The most distinctive residue at this site is an aspartate. It sits in a loop, carries a negative charge, and keeps company with mostly greasy side chains from neighboring helices and strands. A binder that covers the grease also has to offer this one residue something polar.

The target is a PAS domain S-box protein from Flavobacteriales. PAS domains are widespread sensory modules, often found in signaling proteins. The binder is a 65-residue minibinder that meets the target with two helices.

Target: MMDNAALLYALVQNALDGIITIDDIGTIETINPAGCVLFGYQQEEVIGKNISMLMPSPDRESHDNYLSKYKTTRKPSIIGIGRELTGMRKGGYLFPMKLGVSEVIYSGRTIYAGFIHDLSQQKVEEERYKDYASHLEELVEERTKSLNDTIFALEKAKEKVSISLEKEKELSKLK
Starting binder: PSSRREAMRRIIIFLFAAYSYLRYLVQPAGLDNDPEYQEMLEEMEEELEELFEEFEEELEEEEEE

Predicted starting complex, target first:
């Protein structure tokens, strides 16, 4: 029999988004399979560690302030508004991601859930389409100029032929 | 043992996180005002709270031993 607990567990285990929970000081308590794949860690490597290990070093001042800022505001309005951030995979590899945050309260405990969507493929595809569109525009401009130059040359040639025909016509009348 | 207890705690935390994720996914669609959807969420929340209470009872029994 499928109940709601089984359905919710299946949701977190099969989600394409990374789902990570942390306590109020940033210690990672859980990470779902998608989160492990996304960040390149085994679950055992991140449980008990601080969430800052998933953030780039130059952004560490911002990310440390991010955790402090979130704690200070603690507004549900951050929930449902995804922010684009830079994450860091194992080995120091940066990637763009969208982060949603939720406060999770149970039996007097407060933990925070992060929902991470990898934007890497989307960004690559967007840039490819931008490049393709730019190349097409350049080609159209080039062909348009070439056509206009050809039209101008044909108009000049037509004028020369018209003048020559008129001269020939005049000469044959003197006969 | 304590390894099993920790595993159960993580599962419960995942379930509450999954509940929160479901709410996050549907917020843009405006389903949070749908009465049928709200009833479903309340049922899920009640089930999770019952499961957590059962877990707390198991923890107390293990500590008394």
């Amino acid at each position: 029999m499928m109940d709601n607990a089984a359905l919710l567990y299946a949701l977190v285990q099969n989600a394409l988004d990374g789902i990570i929970t942390i306590d109020d000081i940033g210690t990672i308590e859980t990470i779902n399979p998608a989160g492990c794949v996304l960040f390149g860690y085994q679950q055992e490597e991140v449980i008990g560690k601080n969430i800052s290990m998933l953030m780039p070093s130059p952004d560490r001042e911002s990310h440390d302030n991010y955790l402090s800022k979130y704690k200070t505001t603690r507004k549900p309005s951050i929930i449902g508004i995804g922010r684009e951030l830079t994450g860091m995979r194992k080995g120091g590899y940066l990637f763009p991601m969208k982060l949603g945050v939720s406060e999770v309260i149970y039996s007097g405990r407060t933990i925070y859930a992060g929902f991470i969507h990898d934007l890497s493929q989307q960004k690559v595809e967007e840039e490819r389409y931008k490049d393709y569109a730019s190349h097409l525009e350049e080609l159209v401009e080039e062909r348009t100029k070439s056509l206009n130059d050809t039209i101008f040359a044909l108009e000049k040639a037509k004028e020369k032929v018209s003048i020559s025909l008129e001269k020939e016509k005049e000469l044959s009348k003197l006969k | 043992p304590s390894s099993r207890r920790e595993a159960m705690r993580r599962i419960i935390i995942f379930l509450f996180a999954a509940y929160s994720y479901l709410r996050y996914l549907v917020q843009p669609a405006g389903l949070d005002n749908d009465p049928e959807y709200q009833e479903m969420l309340e049922e899920m929340e009640e089930e999770l709270e019952e499961l957590f209470e059962e877990f707390e009872e198991e923890l107390e029994e293990e500590e008394e031993e």

Everything here is computed, not measured: models generated the complexes, and a scoring step predicted from those interfaces how well each design binds.

The aspartate is D17. In the starting design, the binder's Y21, on helix 1, hydrogen bonds to it while lying against the target's L11, A15, I19 and F115. Elsewhere on helix 1, L15 covers A5, L8 and Y9, F16 meets V104 and Y106, and Y24 rests on G100 and F115. Helix 2 adds E47, which hydrogen bonds to N4, L48 against L8, and F52 against Y106 and S107. This design is the first incumbent.

The first candidate carries A17→I, A18→E and E56→P. It is predicted to bind far more weakly, so the incumbent stays. In the incumbent, A17 only grazes I19, T21, A113 and F115, A18 rests on L8, and E56, on helix 2, has no steady partner. The model finds no dependable placement for the new version, so there are no new contacts to read. One plausible problem is A18→E, which puts a charge where a small nonpolar side chain met a leucine.

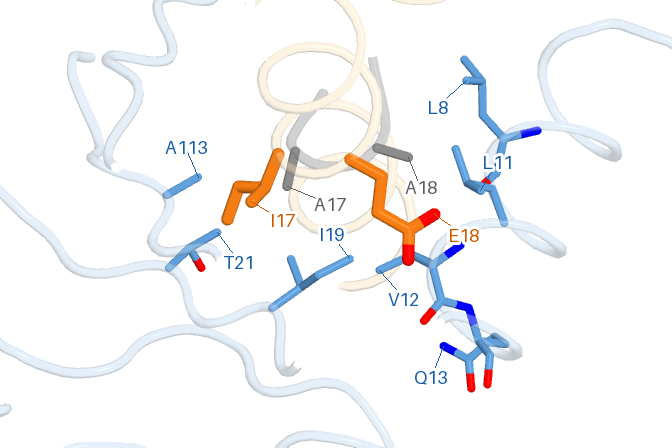
A18→E and A17→I laid onto the starting design's pose, with the old side chains gray, the new ones orange and target residues including L8, L11, I19 and T21 blue. Here and below, any dashes link polar atoms that lie close in one sampled model; the text goes by what most predictions agree on, which may be fewer bonds.

Next come L15→Y, A17→L, Y21→F and E47→Y. This candidate underperforms the incumbent in silico by a wide margin and is dropped. Its pose is also unreliable. Two of the changes touch polar links: Y21 bonds to D17, and E47 bonds to N4. Phenylalanine has no hydroxyl with which to replace the D17 bond, which may hurt, but four substitutions arrived together and none can be singled out.

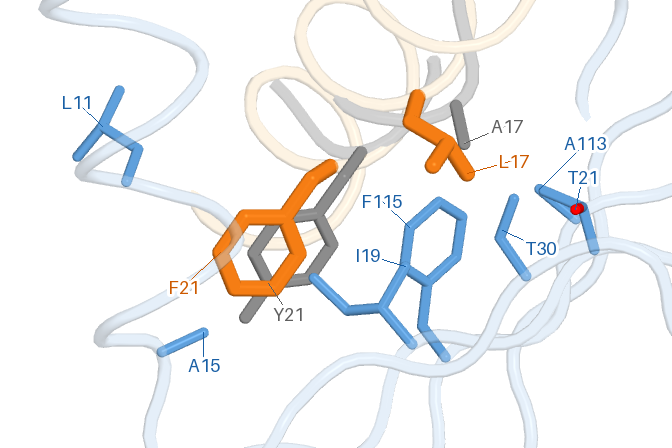
Y21→F and A17→L beside the target's L11, A15, I19, T21 and F115.

Another candidate combines L15→Y, F16→H, S20→V and E56→R. By the model, it is much less likely to bind, and the incumbent holds. F16 had been lying on V104 and Y106, and L15 on A5, L8 and Y9, while S20 merely brushed S102, V104 and F115. Histidine is smaller and more polar than phenylalanine, so it may suit V104 less well. With no trustworthy pose, that remains a guess.

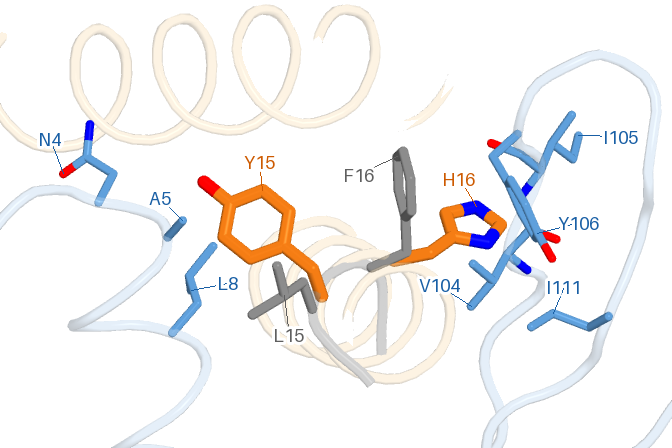
F16→H and L15→Y laid onto the starting design's pose, near the target's A5, L8, V104, Y106 and I111.

The following candidate brings I11→F, L15→E and A18→G, all on helix 1. It is predicted to strengthen binding and becomes the new incumbent. F11 now rests on A5 where I11 met Y9. E15 keeps A5 but gives up L8 and Y9, and G18 only skims L8, L11 and V12. Around them, F14 picks up Y9 and Q13 but leaves T30, and F16 reaches P76. Glycine may help by freeing space between the helices, though the three changes can't be separated.

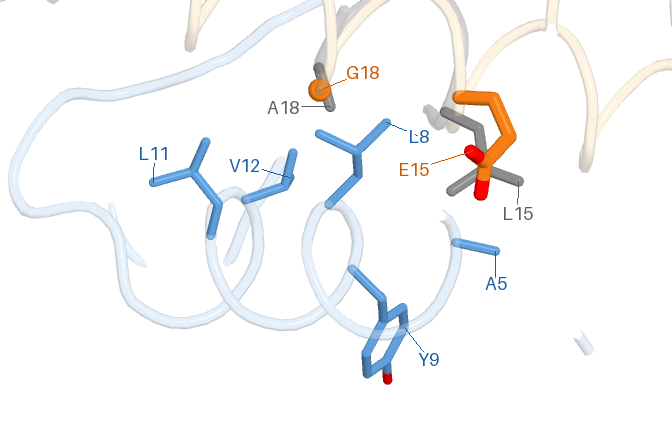
L15→E and A18→G facing the target's A5, L8, Y9, L11 and V12.

On this background, a candidate tries F11→Y, Y19→Q, E45→D and E53→D. It is expected to be a much weaker binder, and the incumbent remains. Before the change, F11 touched A5, Y19 lay on P76, and E53, on helix 2, formed a salt bridge with R74; E45 came only lightly near K75. Aspartate keeps the charge of glutamate but is shorter, so it may reach R74 less easily. No reliable pose exists to check this.

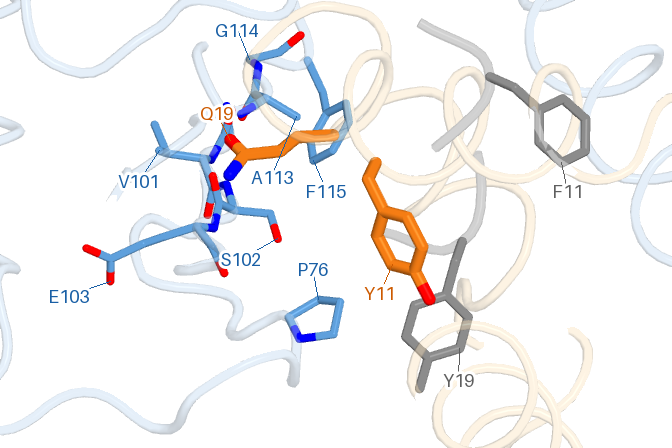
F11→Y and Y19→Q laid onto the incumbent's pose, with target residues including P76, S102, E103 and F115.

F14→Y, E15→D and Y24→L come as a set. The score puts this candidate far below the incumbent, which is kept. F14 had been against Y9, V12 and Q13, E15 against A5, and Y24 against I81, G100 and F115. Leucine is nonpolar like much of this surface but lacks tyrosine's aromatic ring, a possible loss beside F115. Again the placement can't be trusted, and the blame can't be assigned.

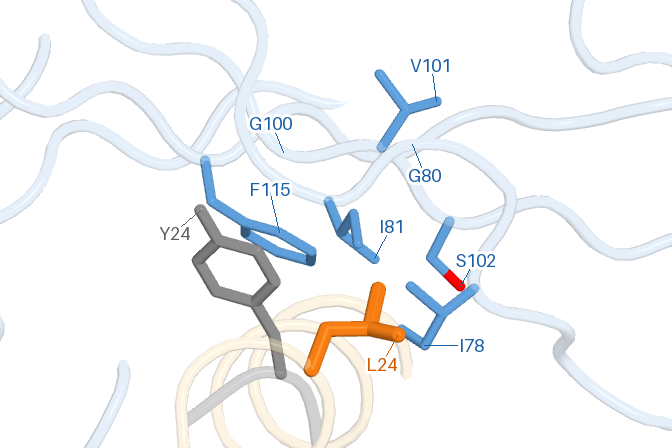
Y24→L laid onto the incumbent's pose, near the target's I81, G100 and F115.

Then R9→E, F16→L and Y21→H are tried together. The prediction is of much weaker binding, and the incumbent stays. R9 had paired with E29, so glutamate there sets two negative charges near each other. The other positions matter too: F16 spreads over a surface that includes P76, V104, I111 and A113, and Y21 holds D17. The model settles on no clear pose, so the charge clash is only one candidate cause.

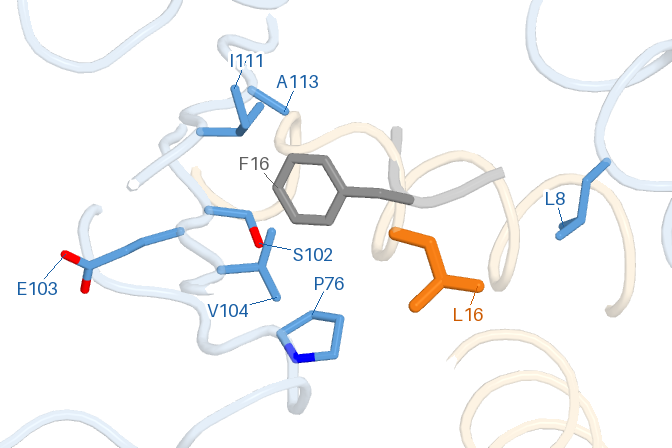
F16→L laid onto the incumbent's pose, with the target's P76, V104, I111 and A113 among the residues drawn.

A single substitution follows: Y24→K. This candidate is inferior by the score, and by a large amount, so Y24 stays. Here the contacts can be read. K24 still touches F115 but loses I81 and G100, and the changes spread: F11 comes off A5, and L48 comes off P76. Lysine brings a positive charge and no ring, which probably suits this largely nonpolar spot poorly. Because nothing else changed, the predicted loss belongs to this substitution.

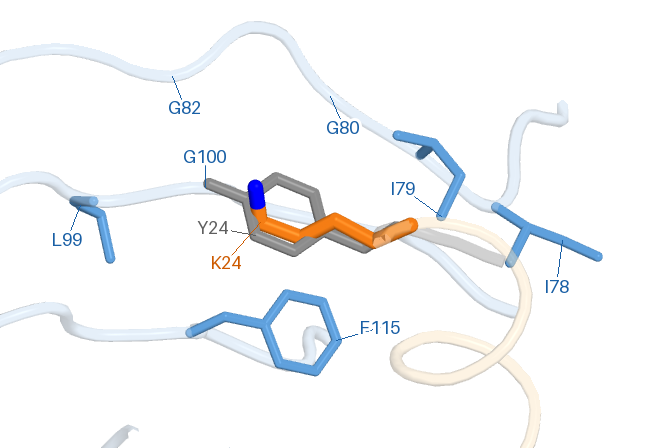
Y24→K beside the target's G100 and F115.

Y24→K returns in the next candidate, joined by E15→M, F16→M and L59→M. It is much less likely to bind, by the model, and the incumbent is unchanged. The whole pose shifts. M15 stays on A5, M16 meets V104 and Y106 but gives up much of F16's wider surface, and K24 again keeps only F115. The lysine was already predicted to be costly alone, so it may explain much of this result; the methionines can't be judged from it.

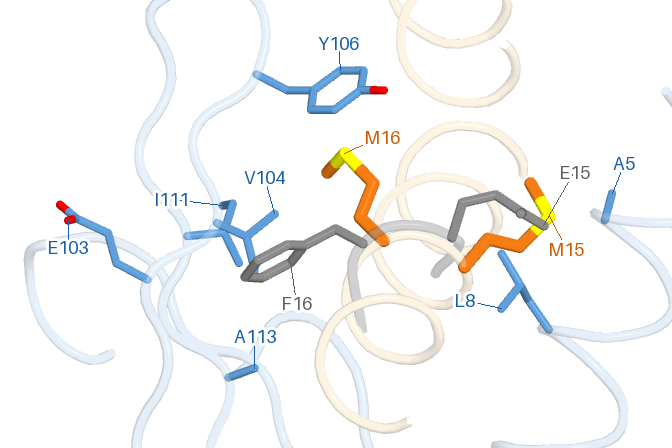
F16→M and E15→M near the target's A5, V104, Y106 and I111.

Now E15→S, alone. The candidate outperforms the incumbent in silico and replaces it. S15 still rests on A5, and its side chain now hydrogen bonds to A5's backbone. Nearby, F11 gains A6 and Y9 and I13 gains T30, while F14 drops Q13 and F16 drops P76 and S102. A likely reason is that serine is small and uncharged yet still polar, so it can sit close to the target helix and make that bond.

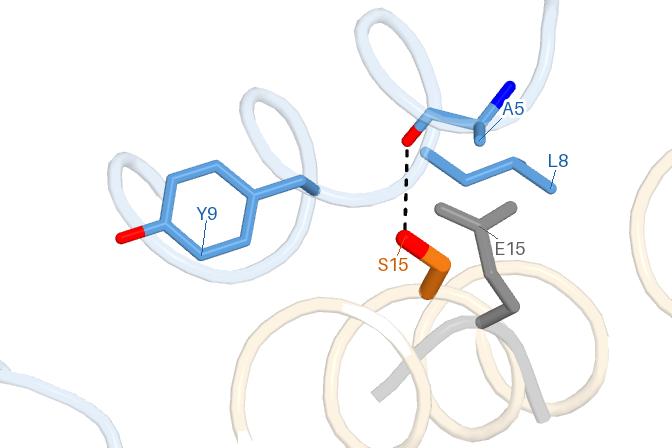
E15→S at the target's A5, with L8 and Y9 nearby.

F11→V, F14→Q, Q27→S and E43→L make up the next candidate. It is predicted to weaken binding, though less severely than many before it, and the incumbent stays. V11 only grazes A5, where F11 had covered A5, A6 and Y9. Q14 holds Y9 but loses V12, T30, I31 and N32, and S27 no longer reaches I78. S15 also loses A5 altogether. Valine is much smaller than phenylalanine, which may account for part of the lost coverage.

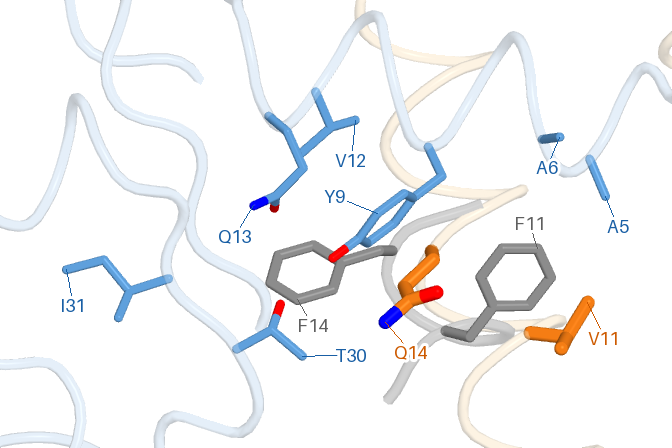
F14→Q and F11→V by the target's A5, A6, Y9, V12 and T30.

Another set of four follows: A17→V, S20→A, P28→E and F52→E. The model expects a stronger binder, and all four are carried forward. V17 settles against V12 and T21, which A17 barely reached or only grazed. A20 still has only light contacts. E28, near the end of helix 1, forms a salt bridge with K98, a natural match of opposite charges. On helix 2, E52 stays on Y106 and hydrogen bonds to S107, as E56 now does too. R9 loses its salt bridge with E29. Which change matters most is unknown.

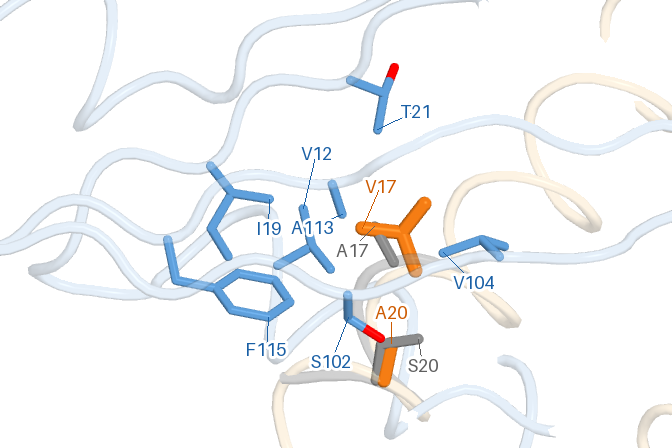
A17→V and S20→A near the target's V12, T21, S102 and F115.

L48→W is tested by itself on helix 2. Predicted binding falls sharply, and the incumbent keeps its leucine. L48 had rested on A5 and L8; W48 leaves them and merely brushes R74 and K75. V17 also comes away from V12, and E52 loses its side-chain partner S107. Tryptophan is probably too bulky for the space leucine fills.

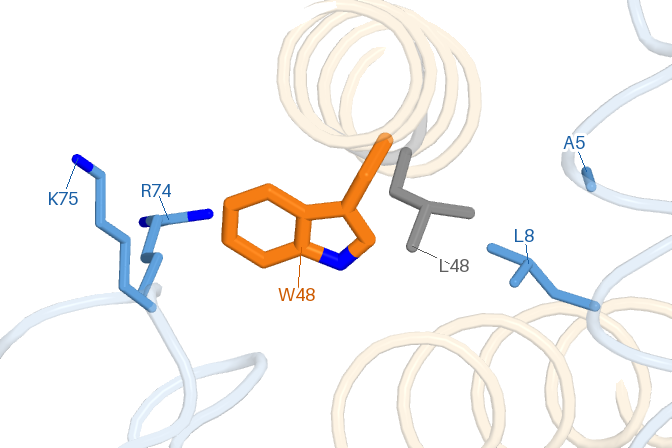
L48→W with the target's A5, L8, R74 and K75.

The same position changes again in a candidate with A20→D, L22→M and L48→N. It is expected to be a far weaker binder than the incumbent and is set aside. D20 does gain a hydrogen bond to S102, and M22 stays on L11. But N48 only skims L8 and loses A5, and S15 gives up its bond to A5's backbone. Asparagine's polar side chain is a poor match for L8, which may contribute, though the substitutions came together.

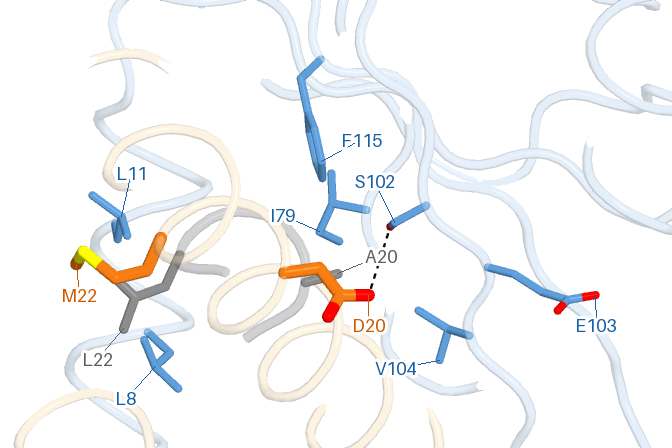
A20→D and L22→M around the target's L11, S102, V104 and F115.

E47→L is the next lone substitution, also on helix 2. The candidate underperforms the incumbent by the score, plainly but not drastically, and E47 is kept. Leucine gains nonpolar contact with M1 and A5 and stays on N4, and it removes a negative charge that sat near D3. What it can't do is hydrogen bond to N4. The loss of that bond is the likeliest reason, since the added greasy contact doesn't make up for it in the prediction.

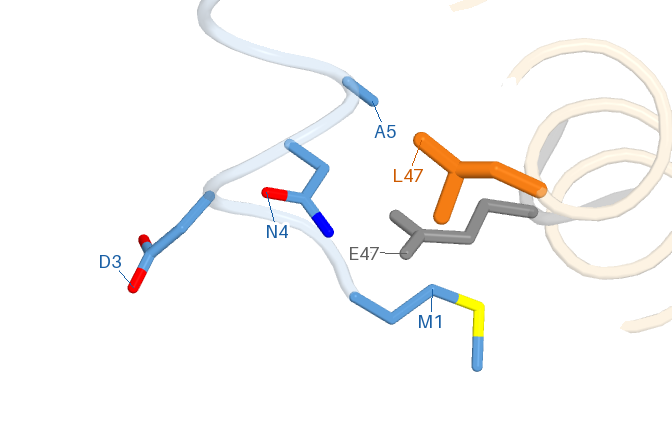
E47→L at the target's M1, D3, N4 and A5.

I13→M and F14→L then change neighbors on helix 1. This candidate is superior by the score and becomes the incumbent. M13 stays on Y106 and adds I111. L14 keeps Y9 and T30 but leaves V12. Methionine is long, flexible and nonpolar, which may help it cover both Y106 and I111. The two substitutions weren't separated, so their shares are unknown.

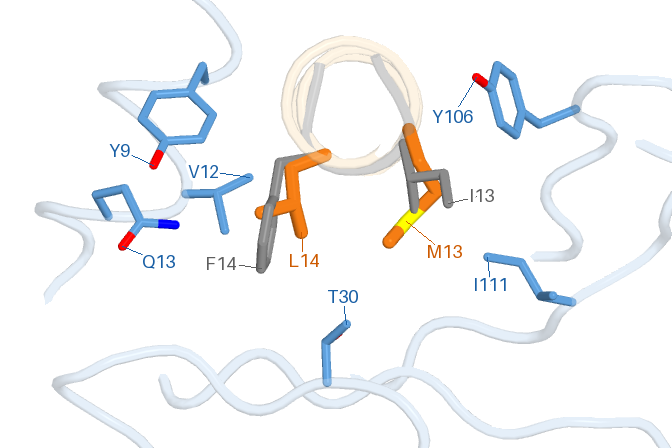
F14→L and I13→M near the target's Y9, V12, T30, Y106 and I111.

Against that design comes M13→L, L14→D, G18→F and L48→F. Binding is predicted to be much weaker, and the incumbent stands. L13 loses I111, and D14 only grazes Y9 and V12. F18 fills in against L8, L11 and V12, yet the pose shifts and F11 moves off A6 and Y9. Swapping glycine for a large ring may push the helix out of place, and aspartate brings charge to a nonpolar spot; the contacts don't separate the two.

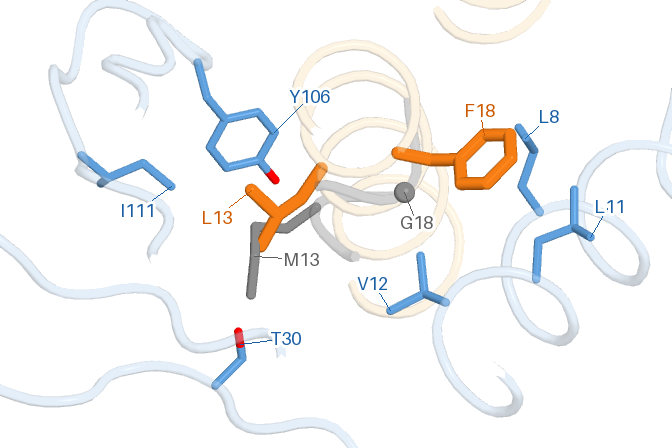
G18→F and M13→L with the target's L8, L11, V12, Y106 and I111.

L14→T is tried alone. Predicted binding is essentially unchanged, so the incumbent stays. T14 keeps Y9, trades T30 for V12, and remains a modest side chain in contact with the same region. That similarity may be why the model barely distinguishes them.

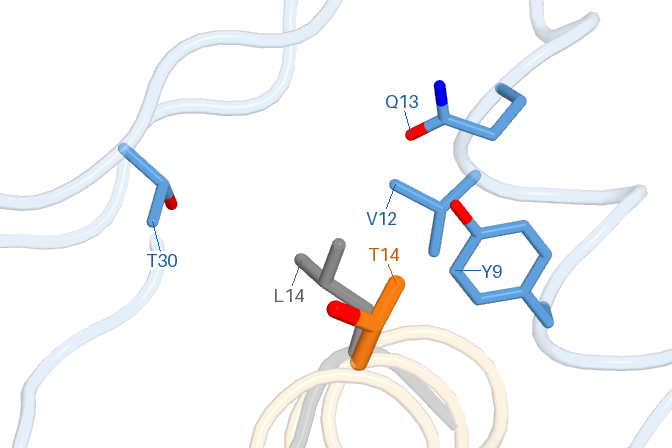
L14→T beside the target's Y9, V12 and T30.

That was the last candidate. The best design overall is therefore the one that took I13→M and F14→L, and it is predicted to bind far more strongly than the start.

Final binder: PSSRREAMRRFIMLSFVGYAYLRYLVQEAGLDNDPEYQEMLEEMEEELEELEEEFEEELEEEEEE

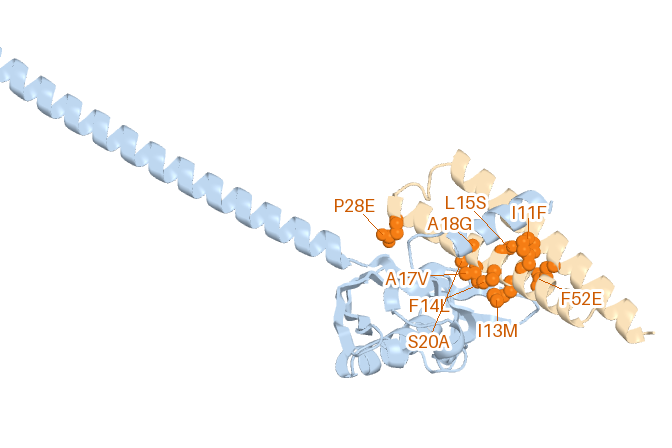
The final complex, with the target pale blue, the binder pale orange and the side chains that differ from the start shown as orange spheres.

What does this target want from a binder? The predictions favor a helix 1 that is mostly nonpolar, with polar groups at a few chosen points. Position 24 has the clearest evidence there: tyrosine against G100 and F115, not lysine. Tyrosine at 21 is also favored, since it meets both D17 and the grease around it, though its replacements were never tested alone. F16 is similar: each substitution there came in a losing group.

Near A5, position 15 favors a small polar serine over glutamate. Phenylalanine at 11, methionine at 13, glycine at 18 and valine at 17 all arrived in groups that improved the prediction, so they are sensible choices without individual proof. Position 14 is more forgiving: leucine and threonine score about alike, while aspartate appeared only in a much weaker group.

On helix 2, position 48 wants leucine against A5 and L8; tryptophan alone is predicted to be costly. Position 47 wants glutamate to hydrogen bond to N4, even at the expense of extra greasy contact. Glutamates at 28 and 52 offer partners to K98 and S107, with the same caution about grouped changes.

The things to avoid, as far as the predictions go, are charge against the nonpolar surface, bulk where leucine or glycine fits closely, and giving up a polar partner merely to add grease.